A phenylalanine sits on an exposed helix of Arabidopsis phytochrome C (UniProt P14714), with acidic and basic side chains around it. This patch, in the photoreceptor's C-terminal region, is the site for a series of antibody Fv variants.

The target sequence is: YLRHEVKDPEKAISFLQDLLHSSGLSEDQKRLLRTSVLCREQLAKVISDSDIEGIEEGYVELDCSEFGLQESLEAVVKQVMELSIERKVQISCDYPQEVSSMRLYGDNLRLQQILSETLLSSIRFTPALRGLCVSFKVIARIEAIGKRMKRVELEFRIIHPAPGLPEDLVREMFQPLRKGTSREGLGLHITQKLVKLMERGTLRYLRESEMSAFVILTEFPLI

The starting Fv is: VH: QVQLVQSGAEVKKPGASVKVSCKASGYIFTSYGIHWVRQAPGQGLEWMGWISPYSGMTNYAQKVQGRVTMTADTSTSTAYMDLRSLRSDDTAVYYCARSDYYWGMDVWGQGTTVTVSS VL: DIVMTQTPLSLSVTPGQPASISCKSSQSLLHSDGNTYLYWYLQKPGQPPQLLIYMVSNRFSGVPDRFSGSGSGTDFTLKISRVEAEDVGIYYCMQGTEWPYTFGQGTKVEIK

Predicted starting complex, target first:
């Protein structure tokens, strides 16, 4: 009910924004469009918040379909590009060649949501200094179970300069939600819960002397 | 080179207040939490509370709730613990410690002796 | 509050001999994230505490490999395979699974 009512206006706004992008715009029109995009992003966060109870209680089901892994990774990078440009933080991608041909069975939307949130957080907490970057690395291990069934174990590493996230955001990510949880902490907590819903899903946040990293493990059937 | 340096020893009378400082250096102050832990003479360690210098959020042990205020000044990279309405059983060495969520309290200050006597 | 109980409270050990310290919690320290936030600290005479072991069994940087931690749920153990003179002090277990963080009573280790 609430999700349905909120999502209909978001879809309408996104459609209008797409139409405006495909037209020639004046500078005033570009400024208004940027403001409209920011409002849509705030609305999308409200919709994500309405899903919190389902995710926290663990009754959200994954919506699985066939998807191309490289397309999903490219979509994730595009989703965070505005913040990357704004903060002058480069994103360095390191994928094995196998990724370009991998087709997986799983929840593409939730995978993108997980990777986007961790990547956004990494960019947000990287100093805006020349030459600094966030590294987005994928490690794939293919397991053949008999001749007819293949699975891939994926490790996503999202690496940013030390020290990375403030301790209380790491705490909010892994501890039960409380009154006063920050917006950033809420997004990370939801992400942690979503990873746990995935097959063999684990999320860790590692802090090392020069780098900090999100390490996300999950497994998919390979098609 | 990560270091926490605390203020000097204090002698107080019952009912007074004490404010202990903890100056951090060698790391990004807002990235780590600060815990306060005390140790009465001849006794074990007692956790008093925690503060995030990033958000200012705190959590206090119930025994000192209402009497303690923990603050952090990001401009000077200094954490403070203000303990009010002192009692003789508040006599202790007070430690600050920075923390990481994963490996805990990894760097400790040298300790500040607070003596409460009439 | 989670109560942490250490045994023994005092140990006298001949140099080169093993030592073992038990820590029991009043409830499971297994967090919903799959981690167990159980720590061991050493306080040498006249010094602040120092971290030895984090998350049950991981040695902190610079800690000699003669120290090892083990356990799960509510029962945890710190072992020193060969006690050296520099290992003298008071050992504390601590839980960080939930607020408030709580320490064991401490175990004093001395050399005979």
């Amino acid at each position: 009910y609430l999700r349905h009512e909120v999502k209909d206006p978001e879809k309408a706004i996104s459609f209008l924004q797409d139409l405006l992008h495909s037209s020639g715009l004046s500078e005033d029109q570009k400024r208004l469009l940027r403001t409209s995009v920011l409002c849509r992003e705030q609305l999308a966060k409200v919709i994500s918040d309405s899903d919190i109870e389902g995710i926290e209680e663990g009754y959200v089901e994954l919506d699985c379909s066939e998807f191309g892994l490289q397309e999903s990774l490219e979509a994730v990078v595009k989703q965070v590009m505005e913040l990357s440009i704004e903060r002058k933080v480069q994103i360095s991608c390191d994928y094995p060649q196998e990724v370009s041909s991998m087709r997986l069975y799983g929840d593409n939307l939730r995978l993108q949501q997980i990777l986007s949130e961790t990547l956004l957080s990494s960019i947000r907490f990287t100093p805006a200094l020349r030459g600094l970057c966030v590294s987005f690395k994928v490690i794939a291990r293919i397991e053949a179970i008999g001749k007819r069934m293949k699975r891939v174990e994926l490790e996503f590493r999202i690496i940013h300069p030390a020290p990375g996230l403030p301790e209380d955001l790491v705490r909010e990510m892994f501890q039960p939600l409380r009154k006063g949880t920050s917006r950033e902490g809420l997004g990370l907590h939801i992400t942690q819960k979503l990873v746990k819903l995935m097959e063999r899903g684990t999320l860790r946040y590692l802090r090392e002397s020069e780098m900090s990293a999100f390490v996300i493990l999950t497994e998919f059937p390979l098609i | 080179q990560v270091q926490l340096v605390q203020s000097g020893a204090e002698v107080k009378k019952p009912g007074a207040s004490v404010k202990v400082s903890c100056k951090a250096s060698g790391y990004i102050f807002t990235s780590y939490g600060i815990h306060w832990v005390r140790q009465a003479p001849g006794q074990g360690l007692e956790w008093m509370g925690w503060i995030s210098p990033y958000s200012g959020m705190t959590n206090y042990a119930q025994k000192v709730q209402g009497r303690v205020t923990m603050t952090a000044d990001t401009s000077t990279s200094t954490a403070y613990m203000d303990l009010r309405s002192l009692r003789s059983d508040d006599t202790a060495v007070y430690y600050c410690a920075r923390s990481d969520y994963y490996w805990g309290m990894d760097v400790w200050g040298q300790g500040t002796t607070v003596t409460v006597s009439s | 509050d989670i109560v942490m109980t250490q045994t023994p409270l005092s140990l006298s050990v001949t140099p080169g001999q093993p030592a073992s310290i038990s820590c029991k919690s009043s409830q499971s320290l297994l967090h919903s994230d799959g981690n167990t936030y159980l720590y061991w600290y050493l306080q040498k005479p006249g010094q602040p505490p120092q971290l030895l072991i984090y998350m049950v069994s991981n040695r902190f940087s610079g800690v000699p490999d003669r120290f090892s931690g083990s356990g799960s749920g509510t029962d945890f153990t710190l072992k020193i395979s060969r006690v050296e003179a520099e290992d003298v002090g008071i050992y504390y277990c601590m839980q960080g699974t939930e607020w408030p963080y709580t320490f064991g009573q401490g175990t004093k280790v001395e050399i005979k």

All structures and effects described here come from computation, and none has been measured. Antibody residues are marked HC or LC for the heavy or light chain, unmarked residues belong to the target, and numbering runs sequentially along each chain.

The first trial puts leucine in place of LC Asp33, a CDR-L1 residue lying against that phenylalanine, Phe174. Predicted binding is far weaker than for the starting design. The model cannot place the antibody reliably, so there are no new contacts to trust, but the position may need polarity despite its aromatic neighbour.

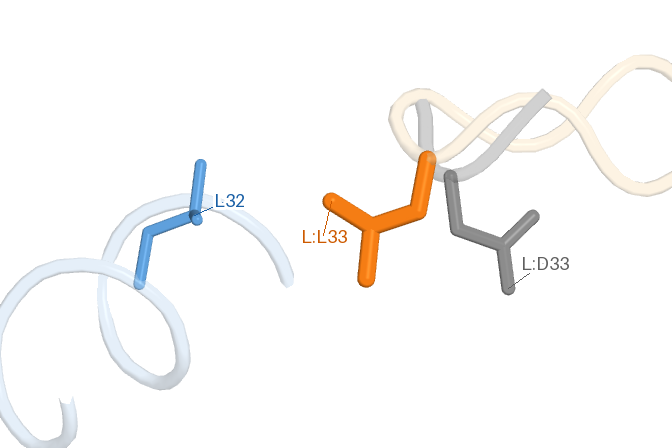
Leucine (orange) in place of LC Asp33 (gray), with target Leu32 (blue) and the previous antibody overlaid on the new pose. The close-ups each come from a single predicted structure, whose polar contacts are dashed; the description keeps to bonds found in a majority of the models.

Again from the starting design, aspartate goes in place of HC Tyr101, whose ring reaches from CDR-H3 across Val170, Arg171 and Phe174. This is expected to reduce affinity sharply. No dependable pose emerges, probably because a short, charged side chain cannot cover that stretch of helix.

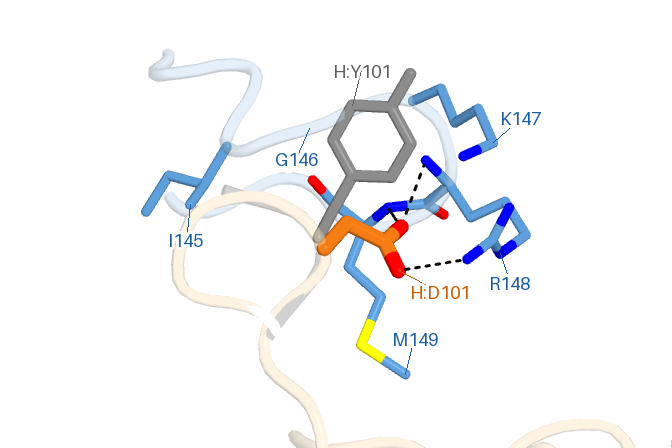
Aspartate in place of HC Tyr101, with target residues Ile145 to Met149 and the previous antibody overlaid on the new pose.

Next is glutamate in place of LC Met55, a CDR-L2 residue with no consistent target contact. The mutation is predicted to boost binding and is carried forward. The glutamate forms a salt bridge with Arg204, so the gain likely comes from giving an idle position a charge that complements the nearby strand.

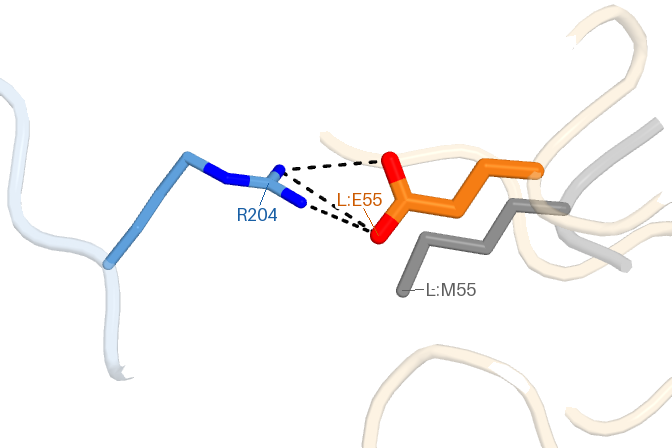
Glutamate in place of LC Met55, with target Arg204.

On that background, glutamine is tried in place of LC Asp33, which still touches Phe174. Predicted binding is slightly weaker, and the aspartate stays. Glutamine keeps the Phe174 contact and hydrogen bonds to the Leu203 backbone, but the backbone of LC Ser32 loses its bond to Lys196. With that lysine close by, giving up a negative charge plausibly costs a little more than the new bond returns.

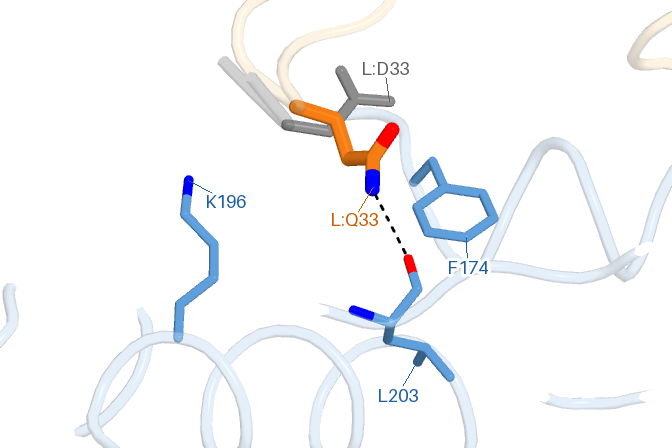
Glutamine in place of LC Asp33, with target Phe174, Lys196 and Leu203.

The fifth trial puts lysine in place of the same LC Asp33 beside Phe174. By the model, this variant is far less likely to bind than the best design so far. Its placement on the target is uncertain, though repulsion from Lys196 is a reasonable guess at the cause.

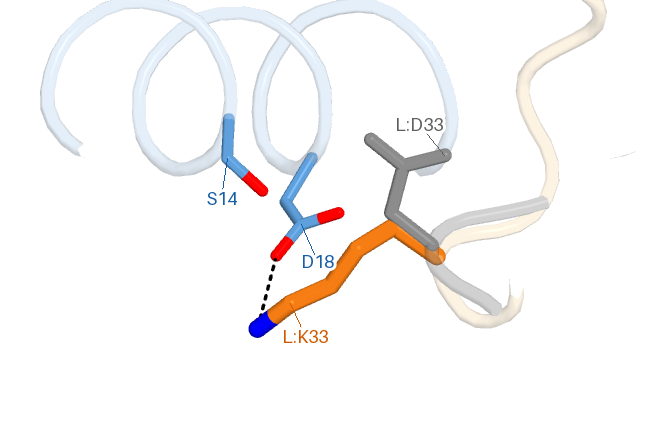
Lysine in place of LC Asp33, with target Ser14 and Asp18 and the previous antibody overlaid on the new pose.

In CDR-H1, threonine goes in place of HC Tyr32, which rests against Arg207. The mutation is predicted to diminish binding greatly, and the model finds no convincing arrangement for the complex. An aromatic ring offers an arginine a broad surface, which a short, branched threonine presumably cannot match.

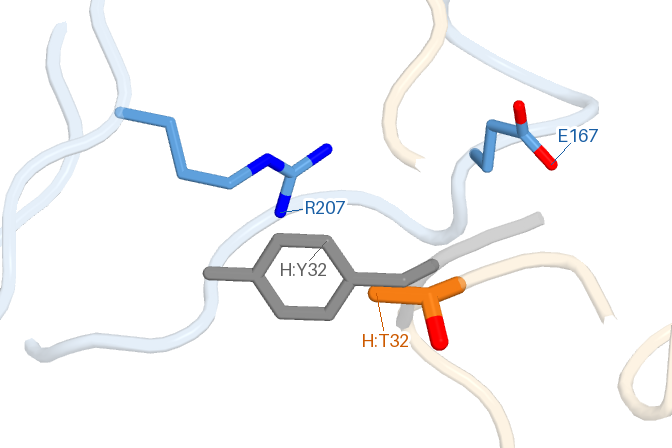
Threonine in place of HC Tyr32, with target Glu167 and Arg207.

Leucine in place of LC Asp33, the Phe174 contact, now returns with LC Glu55 present. Expected affinity falls far below that of the best design so far. This time the pose can be read: leucine touches Phe174 and Gln192, while the bond from LC Ser32 to Lys196, the LC Glu55 salt bridge and the HC Tyr32 contact with Arg207 all disappear. Hydrophobic contact here seems a poor substitute for the carboxylate.

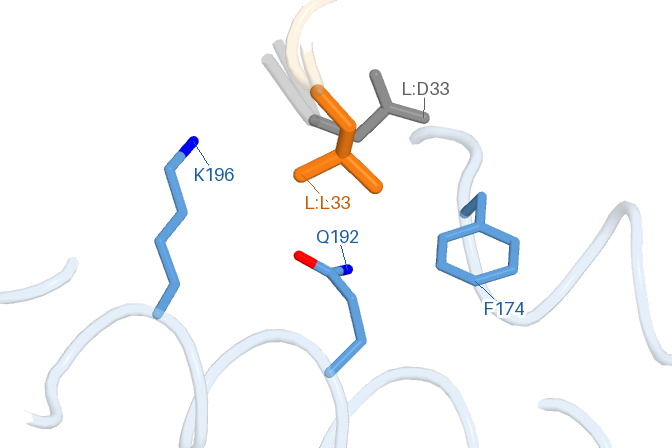
Leucine in place of LC Asp33, with target Phe174, Gln192 and Lys196.

The eighth trial sets glutamate in place of LC Asp33, again next to Phe174. This is expected to enhance affinity, and it joins LC Glu55 in the best design so far. Glutamate touches Phe174 just as aspartate does, so the contacts do not explain the gain. Perhaps the longer side chain positions its charge better relative to Lys196, although no salt bridge is seen.

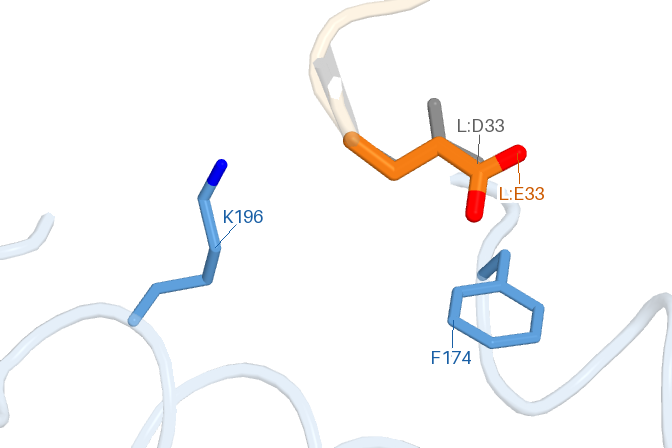
Glutamate in place of LC Asp33, with target Phe174 and Lys196.

The next trial pairs phenylalanine in place of HC Tyr54 with aspartate in place of HC Tyr101. The first tyrosine, in CDR-H2, lies on Phe125, Pro166 and Leu169; the second covers Val170, Arg171 and Phe174 and by now also hydrogen bonds to Gln175. Predicted binding is much weaker, with no trustworthy pose. The aspartate could account for this, given its earlier effect alone, so the phenylalanine cannot be judged.

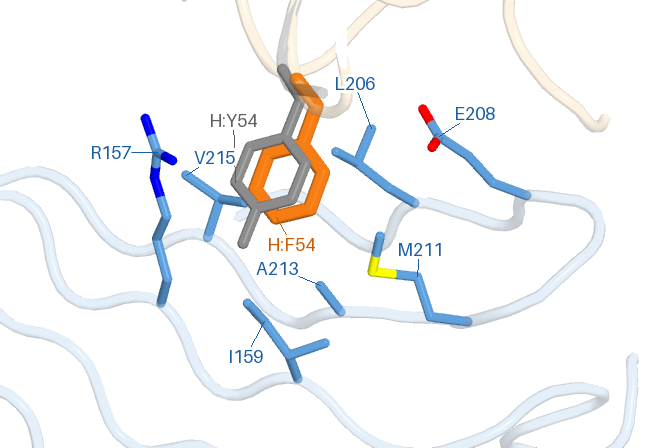
Phenylalanine in place of HC Tyr54, with target Arg157, Ile159, Leu206, Glu208, Met211, Ala213 and Val215 and the previous antibody overlaid on the new pose.

Another pair puts aspartate in place of HC Met57, which touches Gly180, and histidine in place of HC Tyr101 on the helix. The model makes this variant much less likely to bind. HC Asp57 finds no lasting partner, while the histidine still meets Val170, Arg171 and Phe174 but lacks the bond to Gln175. LC His31 loses its bond to Gln175 too, and HC Tyr102 trades its packing against Arg204 and Tyr205 for a hydrogen bond to Arg204. The smaller ring may fit poorly, or the new acid may be unwelcome near Asp168; the trial cannot separate the two.

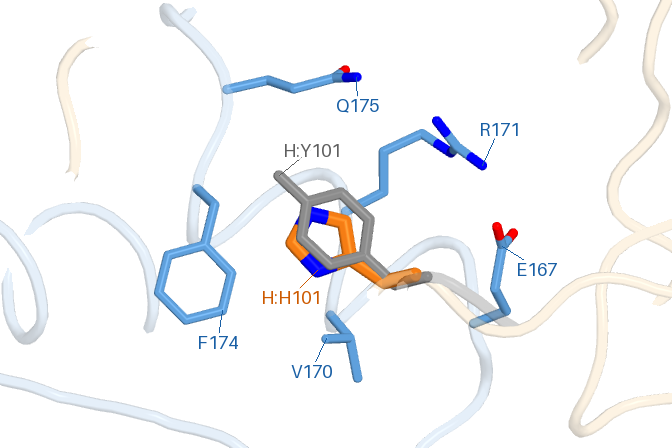
Histidine in place of HC Tyr101, with target Glu167, Val170, Arg171, Phe174 and Gln175.

From the same contacts with Gly180 and the helix, the eleventh trial tries histidine in place of HC Met57 and glutamate in place of HC Tyr101. Together they are predicted to diminish binding severely. The histidine bonds to the Gly180 backbone. The glutamate keeps Val170 and forms a salt bridge with Arg207, but lets go of Arg171, Phe174 and Gln175, and HC Asp100 loses its own bridge to Arg207. The design appears merely to exchange one ion pair for another while uncovering the helix, though either mutation may contribute.

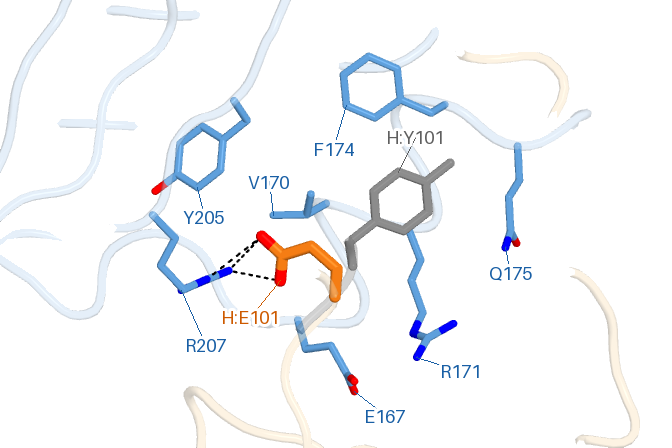
Glutamate in place of HC Tyr101, with target Glu167, Val170, Arg171, Phe174, Gln175, Tyr205 and Arg207.

Then come phenylalanine in place of HC Ile28, which leans on Pro163, and asparagine in place of HC Met57, beside Gly180. Predicted binding is stronger, and both mutations are kept. The phenylalanine stays on Pro163, which HC Ser31 no longer touches, and the asparagine hydrogen bonds to Asp168. Aromatic rings sit well on proline and an amide is a good donor to a carboxylate, so either or both could be responsible.

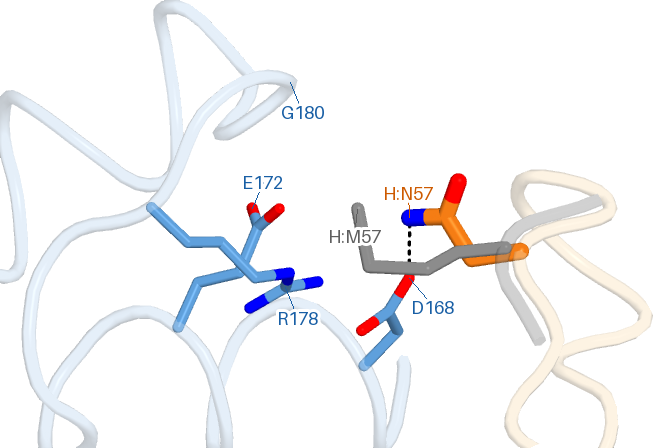
Asparagine in place of HC Met57, with target Asp168, Glu172, Arg178 and Gly180.

The thirteenth trial puts histidine in place of both HC Ser55, which hydrogen bonds to Asp168, and LC Tyr101, which hydrogen bonds from CDR-L3 to Arg171. The pair is expected to reduce affinity and is dropped. HC His55 preserves the bond and also lies against Asp168, Leu169 and Ser182, whereas LC His101 only grazes Arg171. Losing the arginine bond may outweigh the added packing, but neither mutation is tested alone.

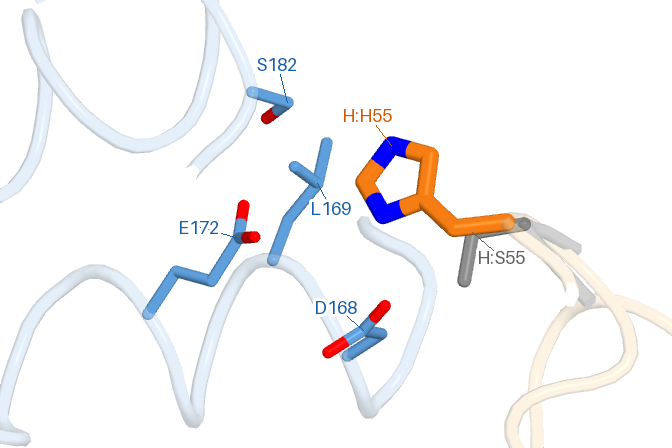
Histidine in place of HC Ser55, with target Asp168, Leu169, Glu172 and Ser182.

Serine is then tried in place of HC Tyr101, the partner of Val170, Arg171, Phe174 and Gln175. Predicted binding is far weaker than for the best design so far. Serine reaches only Val170, and nearby contacts lapse, including HC Trp50 with Arg171 and HC Asn57 with Asp168. Since serine adds no charge, this suggests that the large ring itself is what matters.

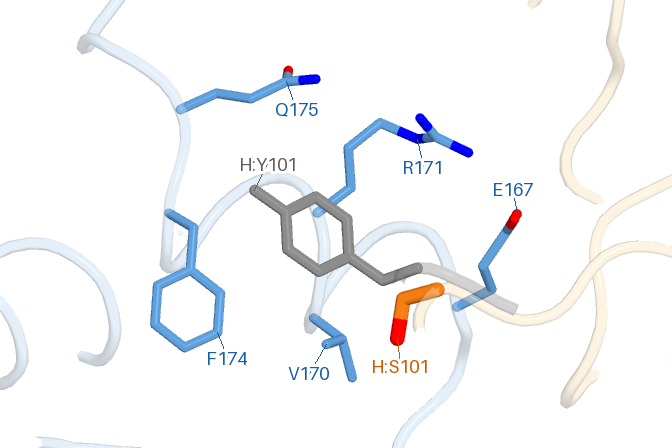
Serine in place of HC Tyr101, with target Glu167, Val170, Arg171, Phe174 and Gln175.

The best design overall comes from the twelfth trial and carries HC Phe28, HC Asn57, LC Glu33 and LC Glu55. Its interface is modelled with confidence, and its predicted binding is far stronger than that of the starting Fv.

Its sequence is: VH: QVQLVQSGAEVKKPGASVKVSCKASGYFFTSYGIHWVRQAPGQGLEWMGWISPYSGNTNYAQKVQGRVTMTADTSTSTAYMDLRSLRSDDTAVYYCARSDYYWGMDVWGQGTTVTVSS VL: DIVMTQTPLSLSVTPGQPASISCKSSQSLLHSEGNTYLYWYLQKPGQPPQLLIYEVSNRFSGVPDRFSGSGSGTDFTLKISRVEAEDVGIYYCMQGTEWPYTFGQGTKVEIK

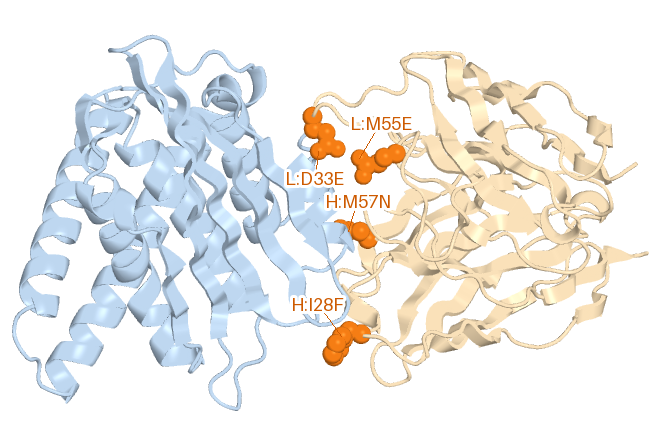
The final complex, with the target pale blue, the antibody pale orange and the side chains that differ from the start as orange spheres.

Against this target, the predictions favor aromatic coverage with well-placed acids beside it. The clearest preferences are for tyrosine at HC 101, across Val170, Arg171 and Phe174, and at HC 32, against Arg207. The basic side of the site suits glutamate at LC 33, near Lys196, and at LC 55, opposite Arg204, with HC Asp100 paired to Arg207. On the acidic side, the best model offers hydrogen bond donors: HC Trp50 and HC Ser99 to Glu167, and HC Ser55 and HC Asn57 to Asp168. These donors, like HC Asp100 and the rings of HC Phe28, HC Tyr54 and LC Tyr101, are supported only by modelled contacts or paired mutations.

The predictions disfavor small or acidic side chains at HC 101, threonine at HC 32, and leucine or lysine at LC 33. They also tend to penalize a new contact that displaces established ones, so each mutation is best judged across the whole interface.